User: The target is thioredoxin from Flavobacteriaceae: MSFKTIKLSEEQNKYFQDINVKQTWLVITEPWCGDAAQSLPFFNKLASSSENIELKIVLRDENPELMDSFLTYGSRSIPKLIILDKYLEVVNHWGPRSKAATKVVDDYVQKHDKIDEQLKTDLQLWYNKNKGEAIIVEMQDLVLCEKNSEFI

The starting minibinder is: QSLREIIEDALKILENATVSFTPKKSSSAYGGRRRITFVTNSSTSEQLVEIFERMYELNEENGVDVPWDFN

In silico complex, binder last:
Amino acid sequence: MSFKTIKLSEEQNKYFQDINVKQTWLVITEPWCGDAAQSLPFFNKLASSSENIELKIVLRDENPELMDSFLTYGSRSIPKLIILDKYLEVVNHWGPRSKAATKVVDDYVQKHDKIDEQLKTDLQLWYNKNKGEAIIVEMQDLVLCEKNSEFI
Amino acid sequence: QSLREIIEDALKILENATVSFTPKKSSSAYGGRRRITFVTNSSTSEQLVEIFERMYELNEENGVDVPWDFN
């Protein structure tokens, strides 16, 4: 089945189509990760809009040294996206959630002091309403792109 | 081992990996959400993209009733 569930606006498609710097988006995750189901399809859609972006996915549990290089407040949190230039040098990273999704979780935990089924429900409802807009905006800010390079 | 070497090693592991997993019942604080079993013979990155795309579709179709775990 073709992946038609995610639709980018013409502006969003054009933004990533116009990316002209070769880069790798390396994602650390696991197939059981619910947050990854709400981010990886968007990463793939964005990367697929560009001839210059290659998406690679590696498993956290098979890559402990890599995961430990990209901890979130000391935790092995996934998904974690790492942007690599053509020399495989790290230029940016993202994850495990957009700022807005993180706020949903943080506000809930602050109020209820637990992670439970209601949080999972609240977070999933938020993802379904947001439809990846927060992730797309954040990736527009993070993607490696040519700046005013005519002066270099 | 430098970060670049760690990254290069991770990319080498990817080359011939085959992704498979089996449903497990969760006993964690995240509740009893079920994992979905997928069978594929694509490369590791393509296999995982297909899994996540299918999970996304199920979440869109069923709202909050599709089982999945947080990390």
């Amino acid at each position: 089945m073709s992946f038609k569930t995610i639709k980018l606006s013409e502006e969003q498609n054009k933004y990533f189509q116009d990316i002209n710097v070769k880069q790798t988006w390396l994602v650390i995750t696991e197939p059981w990760c619910g947050d990854a189901a709400q981010s990886l399809p968007f990463f793939n859609k964005l990367a697929s809009s560009s001839e210059n972006i290659e998406l690679k996915i590696v498993l956290r549990d098979e890559n402990p040294e890599l995961m430990d290089s990209f901890l979130t407040y000391g935790s092995r949190s996934i998904p974690k996206l790492i942007i690599l230039d053509k020399y495989l040098e790290v230029v940016n990273h993202w994850g495990p959630r957009s700022k807005a999704a993180t706020k949903v979780v943080d506000d809930y935990v602050q109020k209820h002091d637990k992670i439970d089924e209601q949080l999972k429900t609240d977070l999933q409802l938020w993802y379904n309403k947001n439809k990846g807009e927060a992730i797309i905006v954040e990736m527009q800010d993070l993607v490696l792109c040519e700046k005013n390079s005519e002066f270099i | 081992q430098s970060l670049r070497e760690i990254i290069e090693d991770a990319l080498k592991i990817l080359e011939n990996a085959t992704v498979s997993f089996t449903p497990k019942k969760s006993s964690s604080a995240y509740g009893g959400r079920r994992r979905i079993t997928f069978v594929t013979n694509s490369s590791t990155s393509e296999q995982l993209v297909e899994i996540f795309e299918r999970m996304y579709e199920l979440n869109e179709e069923n709202g909050v009733d599709v089982p999945w775990d947080f990390n």

Advisor: All structures and binding outcomes here are computed predictions, not measurements.

User: What happens with Y56T and N71H in the binder?

Advisor: Predicted binding is reduced, so the starting sequence remains the working design. Y56, in the binder's second helix, lies against target F3, I6, P41 and F42. Threonine gives these up for contacts with target M1 and A37, and is probably too small for this hydrophobic patch. H71 keeps the contact N71 has with target W32.

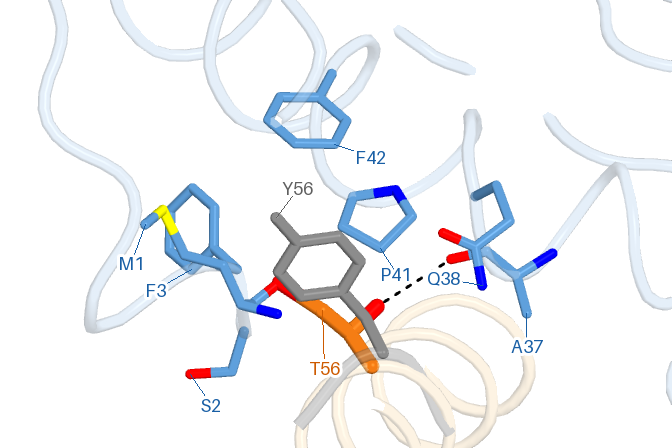
Y56T near target F3, P41 and F42, with the old side chain gray, the new one orange and target residues blue. Here and below, any dashes link polar atoms that lie close in one sampled model; some don't hold up in repeat predictions, and the text doesn't count them.

User: What about F21K with D65M?

Advisor: This candidate is expected to be a stronger binder and becomes the working design. Loop residue D65 has no steady partner, whereas methionine reaches target G34, D35, L123 and Y127 and forms a backbone hydrogen bond with K120. That added burial plausibly outweighs the loss of binder F21's contact with target P31.

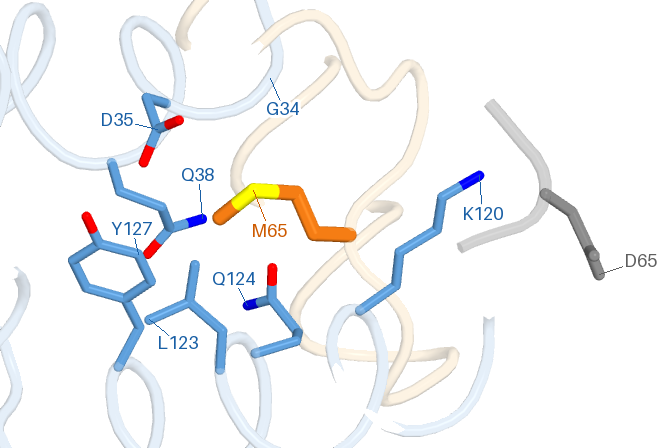
D65M beside target G34, D35, L123 and Y127.

User: How do L14E, E57D and E60M fare?

Advisor: They are expected to enhance affinity, and all are carried forward. In the first helix, E14 adds a salt bridge to target K56, which leucine could only rest against, and also touches V58. That charge pairing is a plausible contributor. D57 only grazes target S2, while M60 keeps glutamate's contacts with target N128.

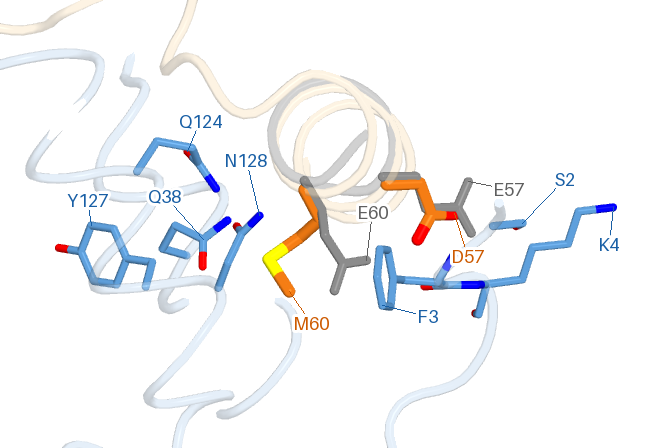
E60M and E57D with target S2, K4 and N128.

User: And F38L, D57E and E61R?

Advisor: Predicted binding is essentially unchanged, and the working design stays. L38, on a binder strand, loses phenylalanine's contact with target P31, while E57 touches target F3 and hydrogen-bonds to T5. Position 61 has no steady partner either way. The changes may be minor or may cancel.

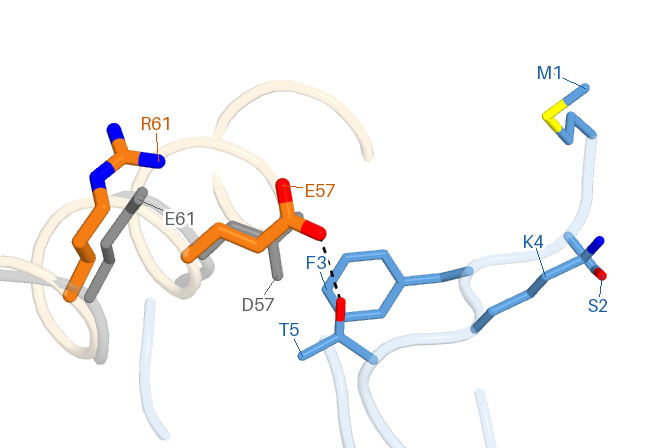
D57E and E61R near target S2, F3 and T5.

User: What do R4N, F38H and L48E do?

Advisor: The candidate scores below the working design and takes a different pose. N4 loses arginine's salt bridge to target E89, and H38 leaves target P31. In the second helix, L48 lies against target I57 and L59; glutamate hydrogen-bonds to the I57 backbone but loses L59. A charge probably suits that greasy surface poorly.

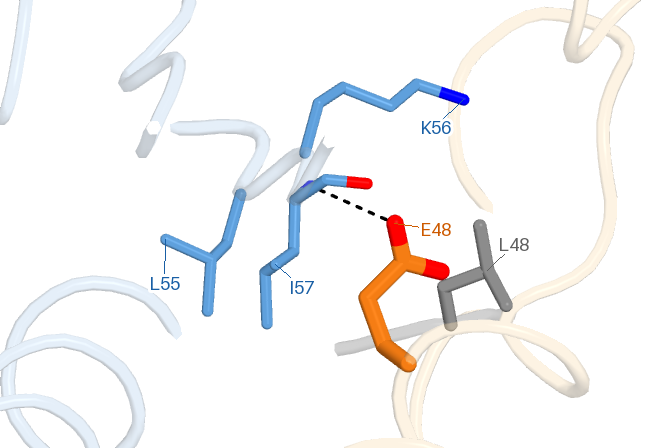
L48E beside target L55, K56 and I57.

User: How about V49N and N59Y?

Advisor: This one is predicted to bind far more weakly. N49 loses valine's contact with target N44, and Y59 abandons target Q124 for A37. The pose shifts, and binder S45 and L48 let go of target I57, suggesting that the second helix is less well seated.

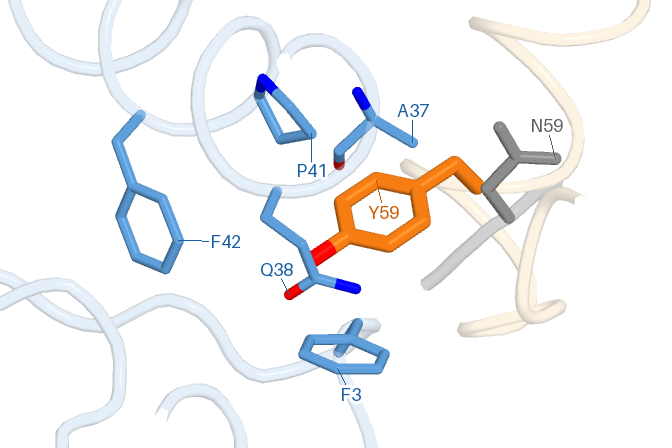
N59Y near target A37, Q38 and P41.

User: What comes of F52M, W68F and D69R?

Advisor: They are expected to reduce affinity sharply, and the pose changes. Binder F52 nestles among target T29, E30, P31, A36, A37, L40 and P41, but methionine reaches only L40, P41 and N44. Losing the ring may unseat the helix. In the binder's tail, F68 moves from around target L119 and L123 to I6 and F42, and R69 from target W32 to F3.

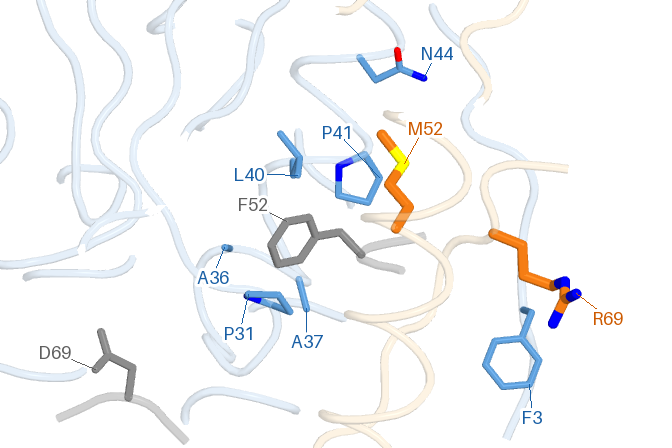
F52M and D69R with target F3, P31, L40 and P41.

User: What about V49I, M65R and W68F?

Advisor: Predicted binding is improved, making this the working design. I49 extends valine's contact with target N44 to L40, L55 and I57, as suits a larger hydrophobic side chain. R65 trades methionine's contacts for a salt bridge to target E117 and a hydrogen bond to T121, despite the like charge of K120 nearby. F68 settles against target D35, L123 and Y127, which M65 had covered. W68F also appears in the previous candidate, so its effect may depend on the accompanying mutations.

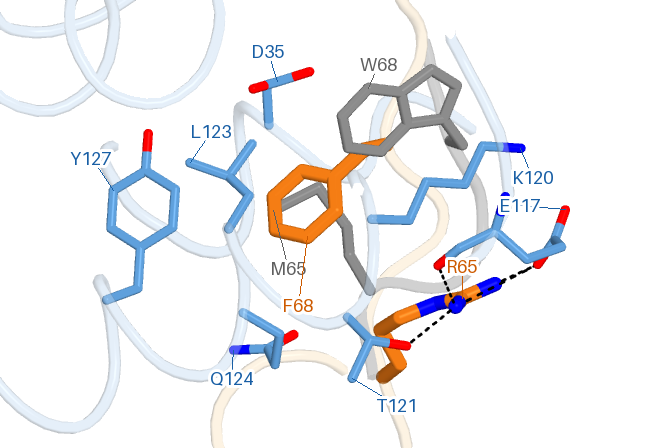
M65R and W68F among target D35, E117, T121, L123 and Y127.

User: How do N59I, R65I and V66P compare?

Advisor: The candidate is expected to be a weaker binder. I59 still touches target Q124 but cannot make asparagine's hydrogen bonds to Q124 and N128. I65 loses the salt bridge to target E117, and P66, lacking a backbone NH, loses valine's hydrogen bond to Q124. These polar losses probably add up.

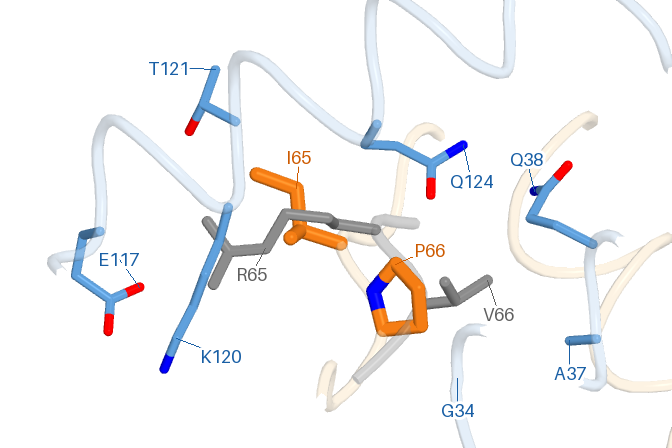
R65I and V66P near target G34, E117, T121 and Q124.

User: And R65V, V66A and F70Y?

Advisor: These score below the working design. V65 only brushes target Q124, and A66 loses valine's hold on target G34 and A37. Binder F70 sits among target V105, I115, L119 and L123, whereas tyrosine merely skims D35, R97 and K120. Its hydroxyl may be unwelcome in that hydrophobic pocket, or the shortened neighbours may loosen the tail.

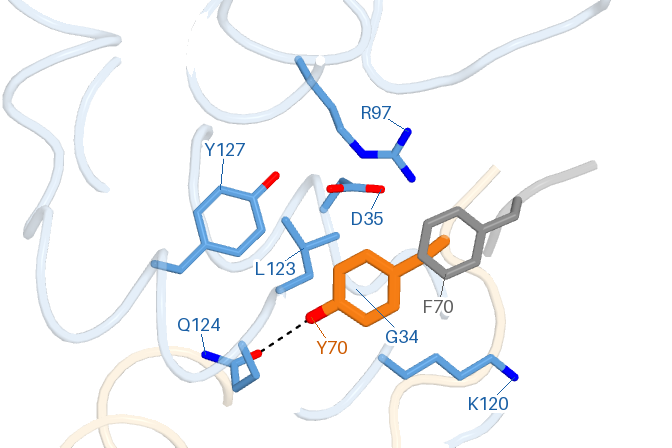
F70Y near target D35, R97, K120 and L123.

User: What happens with E14L and N59L?

Advisor: Predicted binding is greatly reduced. L14 still touches target K56 and V58 but loses the salt bridge. L59 stays against target Q124 without the hydrogen bonds to Q124 and N128. Both leucines keep contact while removing polar pairing, which suggests that shape alone is insufficient here.

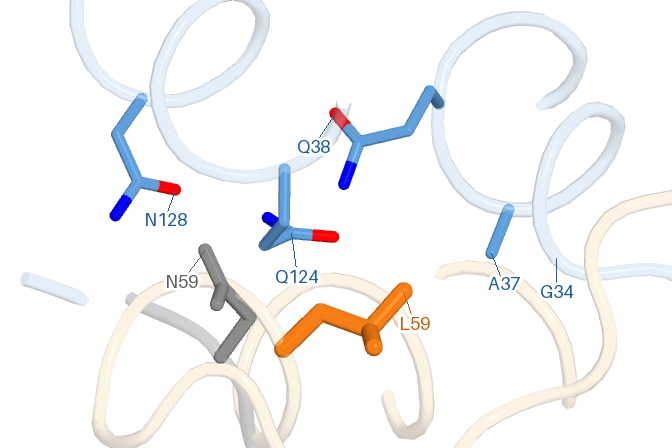
N59L beside target Q124 and N128.

User: What about A10L, L48W and I49S?

Advisor: The candidate is expected to be a far weaker binder, and no reliable placement emerges. In the working design, A10 lightly touches target V58 and L66, while L48 and I49 flank target I57. Leucine and tryptophan might crowd the interface and serine might leave a gap, but there are no dependable new contacts to check.

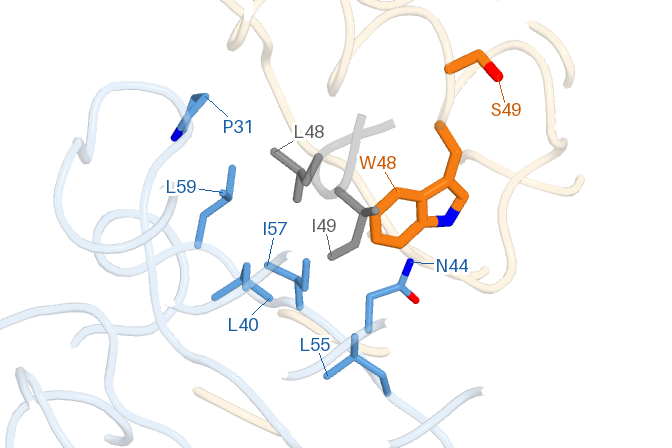
L48W and I49S laid onto the working design's pose, near target L40, I57 and L59.

User: How do I6L and E46R fare?

Advisor: This pair is predicted to bind more weakly. Binder L6 meets target E65 and L66 just as isoleucine does, and position 46 has no steady partner before or after. Binder N59 and R65 each lose hydrogen bonding, but the contacts at the mutated sites do not explain the result.

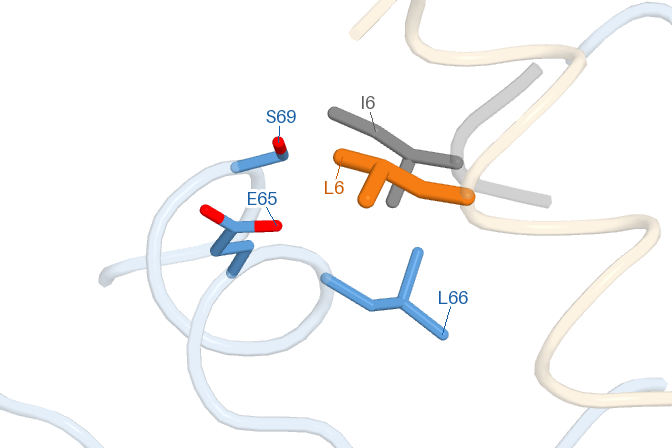
I6L beside target E65, L66 and S69.

User: And L3F, E53A and F68S?

Advisor: They score far below the working design. Binder position 3 moves from target F70 to S69, and A53 loses glutamate's hydrogen bond to target N44. S68 only grazes the surface, giving up phenylalanine's broad contact around target L123 and Y127. Losing that ring is a likely contributor.

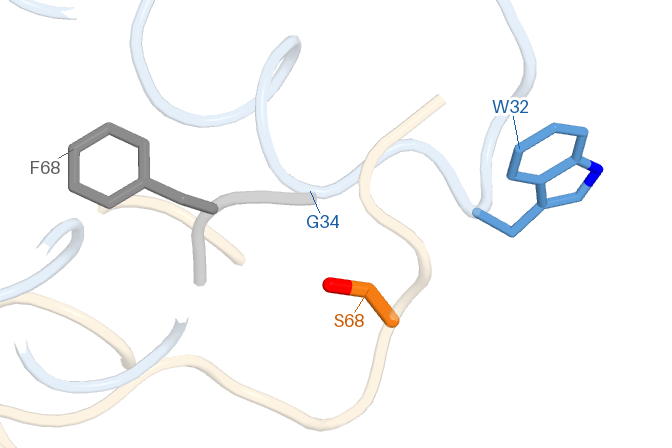
F68S near target W32 and G34.

User: What do S45H and Y56M do?

Advisor: They are expected to reduce affinity substantially. Binder S45 hydrogen-bonds to the backbone of target I57; the bulkier histidine bonds to L55 instead, and binder L48 loses target L59. M56 keeps target I6, P41 and F42 but loses S2. The second helix may fit less well at both sites.

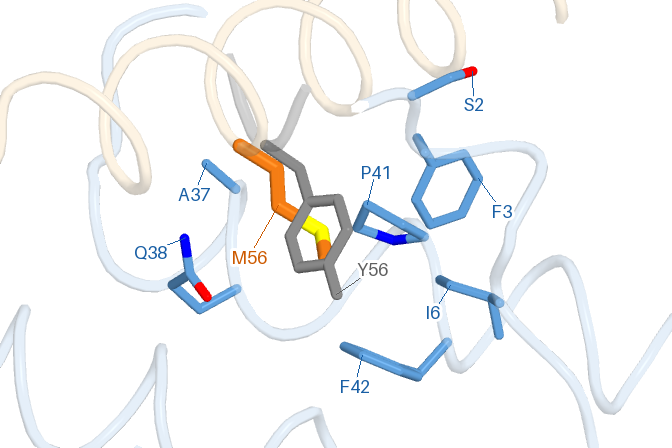
Y56M among target S2, I6, P41 and F42.

User: How about E8H, E14K and D69K?

Advisor: Predicted binding is reduced. Binder position 8 only brushes target L88 either way. K14 loses the salt bridge and all steady contact, probably because it shares the charge of target K56. In the tail, K69 loses aspartate's backbone hydrogen bond to target R97, another positive residue.

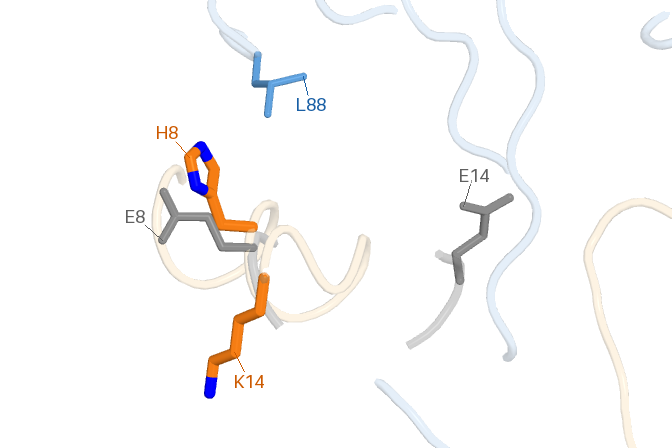
E14K and E8H, with target L88.

User: What about E53Y, F68W and F70M?

Advisor: This candidate is expected to be a weaker binder. Y53 keeps the hydrogen bond to target N44 and adds contact with F3. However, W68 leaves target L123 and Y127 for C33 and G34, and M70 makes no steady contact with the pocket phenylalanine fills. The displaced tail is the likelier cause.

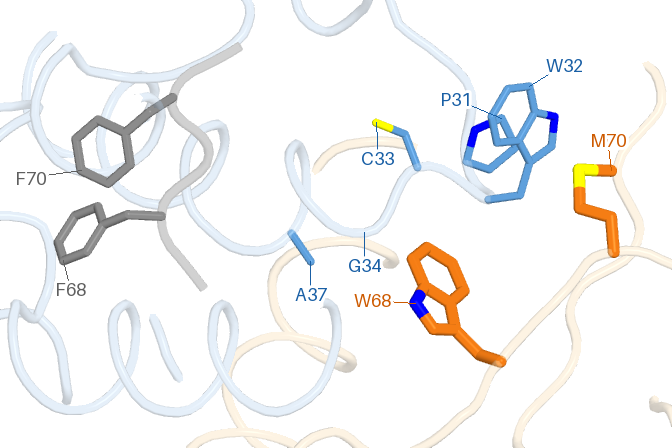
F68W and F70M near target W32, C33 and G34.

User: Which design is best overall?

Advisor: The working design from the eighth candidate, which is predicted to bind far more tightly than the start. It carries L14E, F21K, V49I, E57D, E60M, D65R and W68F: QSLREIIEDALKIEENATVSKTPKKSSSAYGGRRRITFVTNSSTSEQLIEIFERMYDLNMENGVRVPFDFN

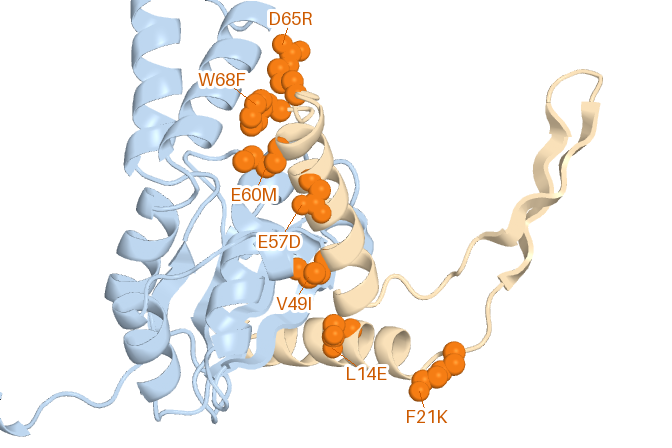
The final complex, with the target pale blue, the binder pale orange and side chains that differ from the start as orange spheres.

User: What does this target want from a binder?

Advisor: The predictions favor a hydrophobic second helix, with L48 and I49 around target I57, F52 between target P31 and L40, and Y56 against target P41 and F42. In the tail they favor phenylalanines at 68 and 70, near target Y127 and L119 respectively.

They also favor matched polar partners: binder R4 with target E89, E14 with K56, S45 with the I57 backbone, N59 with Q124 and N128, and R65 with E117.

The changes to avoid are shrinking the aromatic anchors, putting charge or bulk at 48, placing small polar residues at 49, making 59 hydrophobic, and setting a positive charge opposite target K56. Because every candidate combines mutations, each single-position preference remains an inference.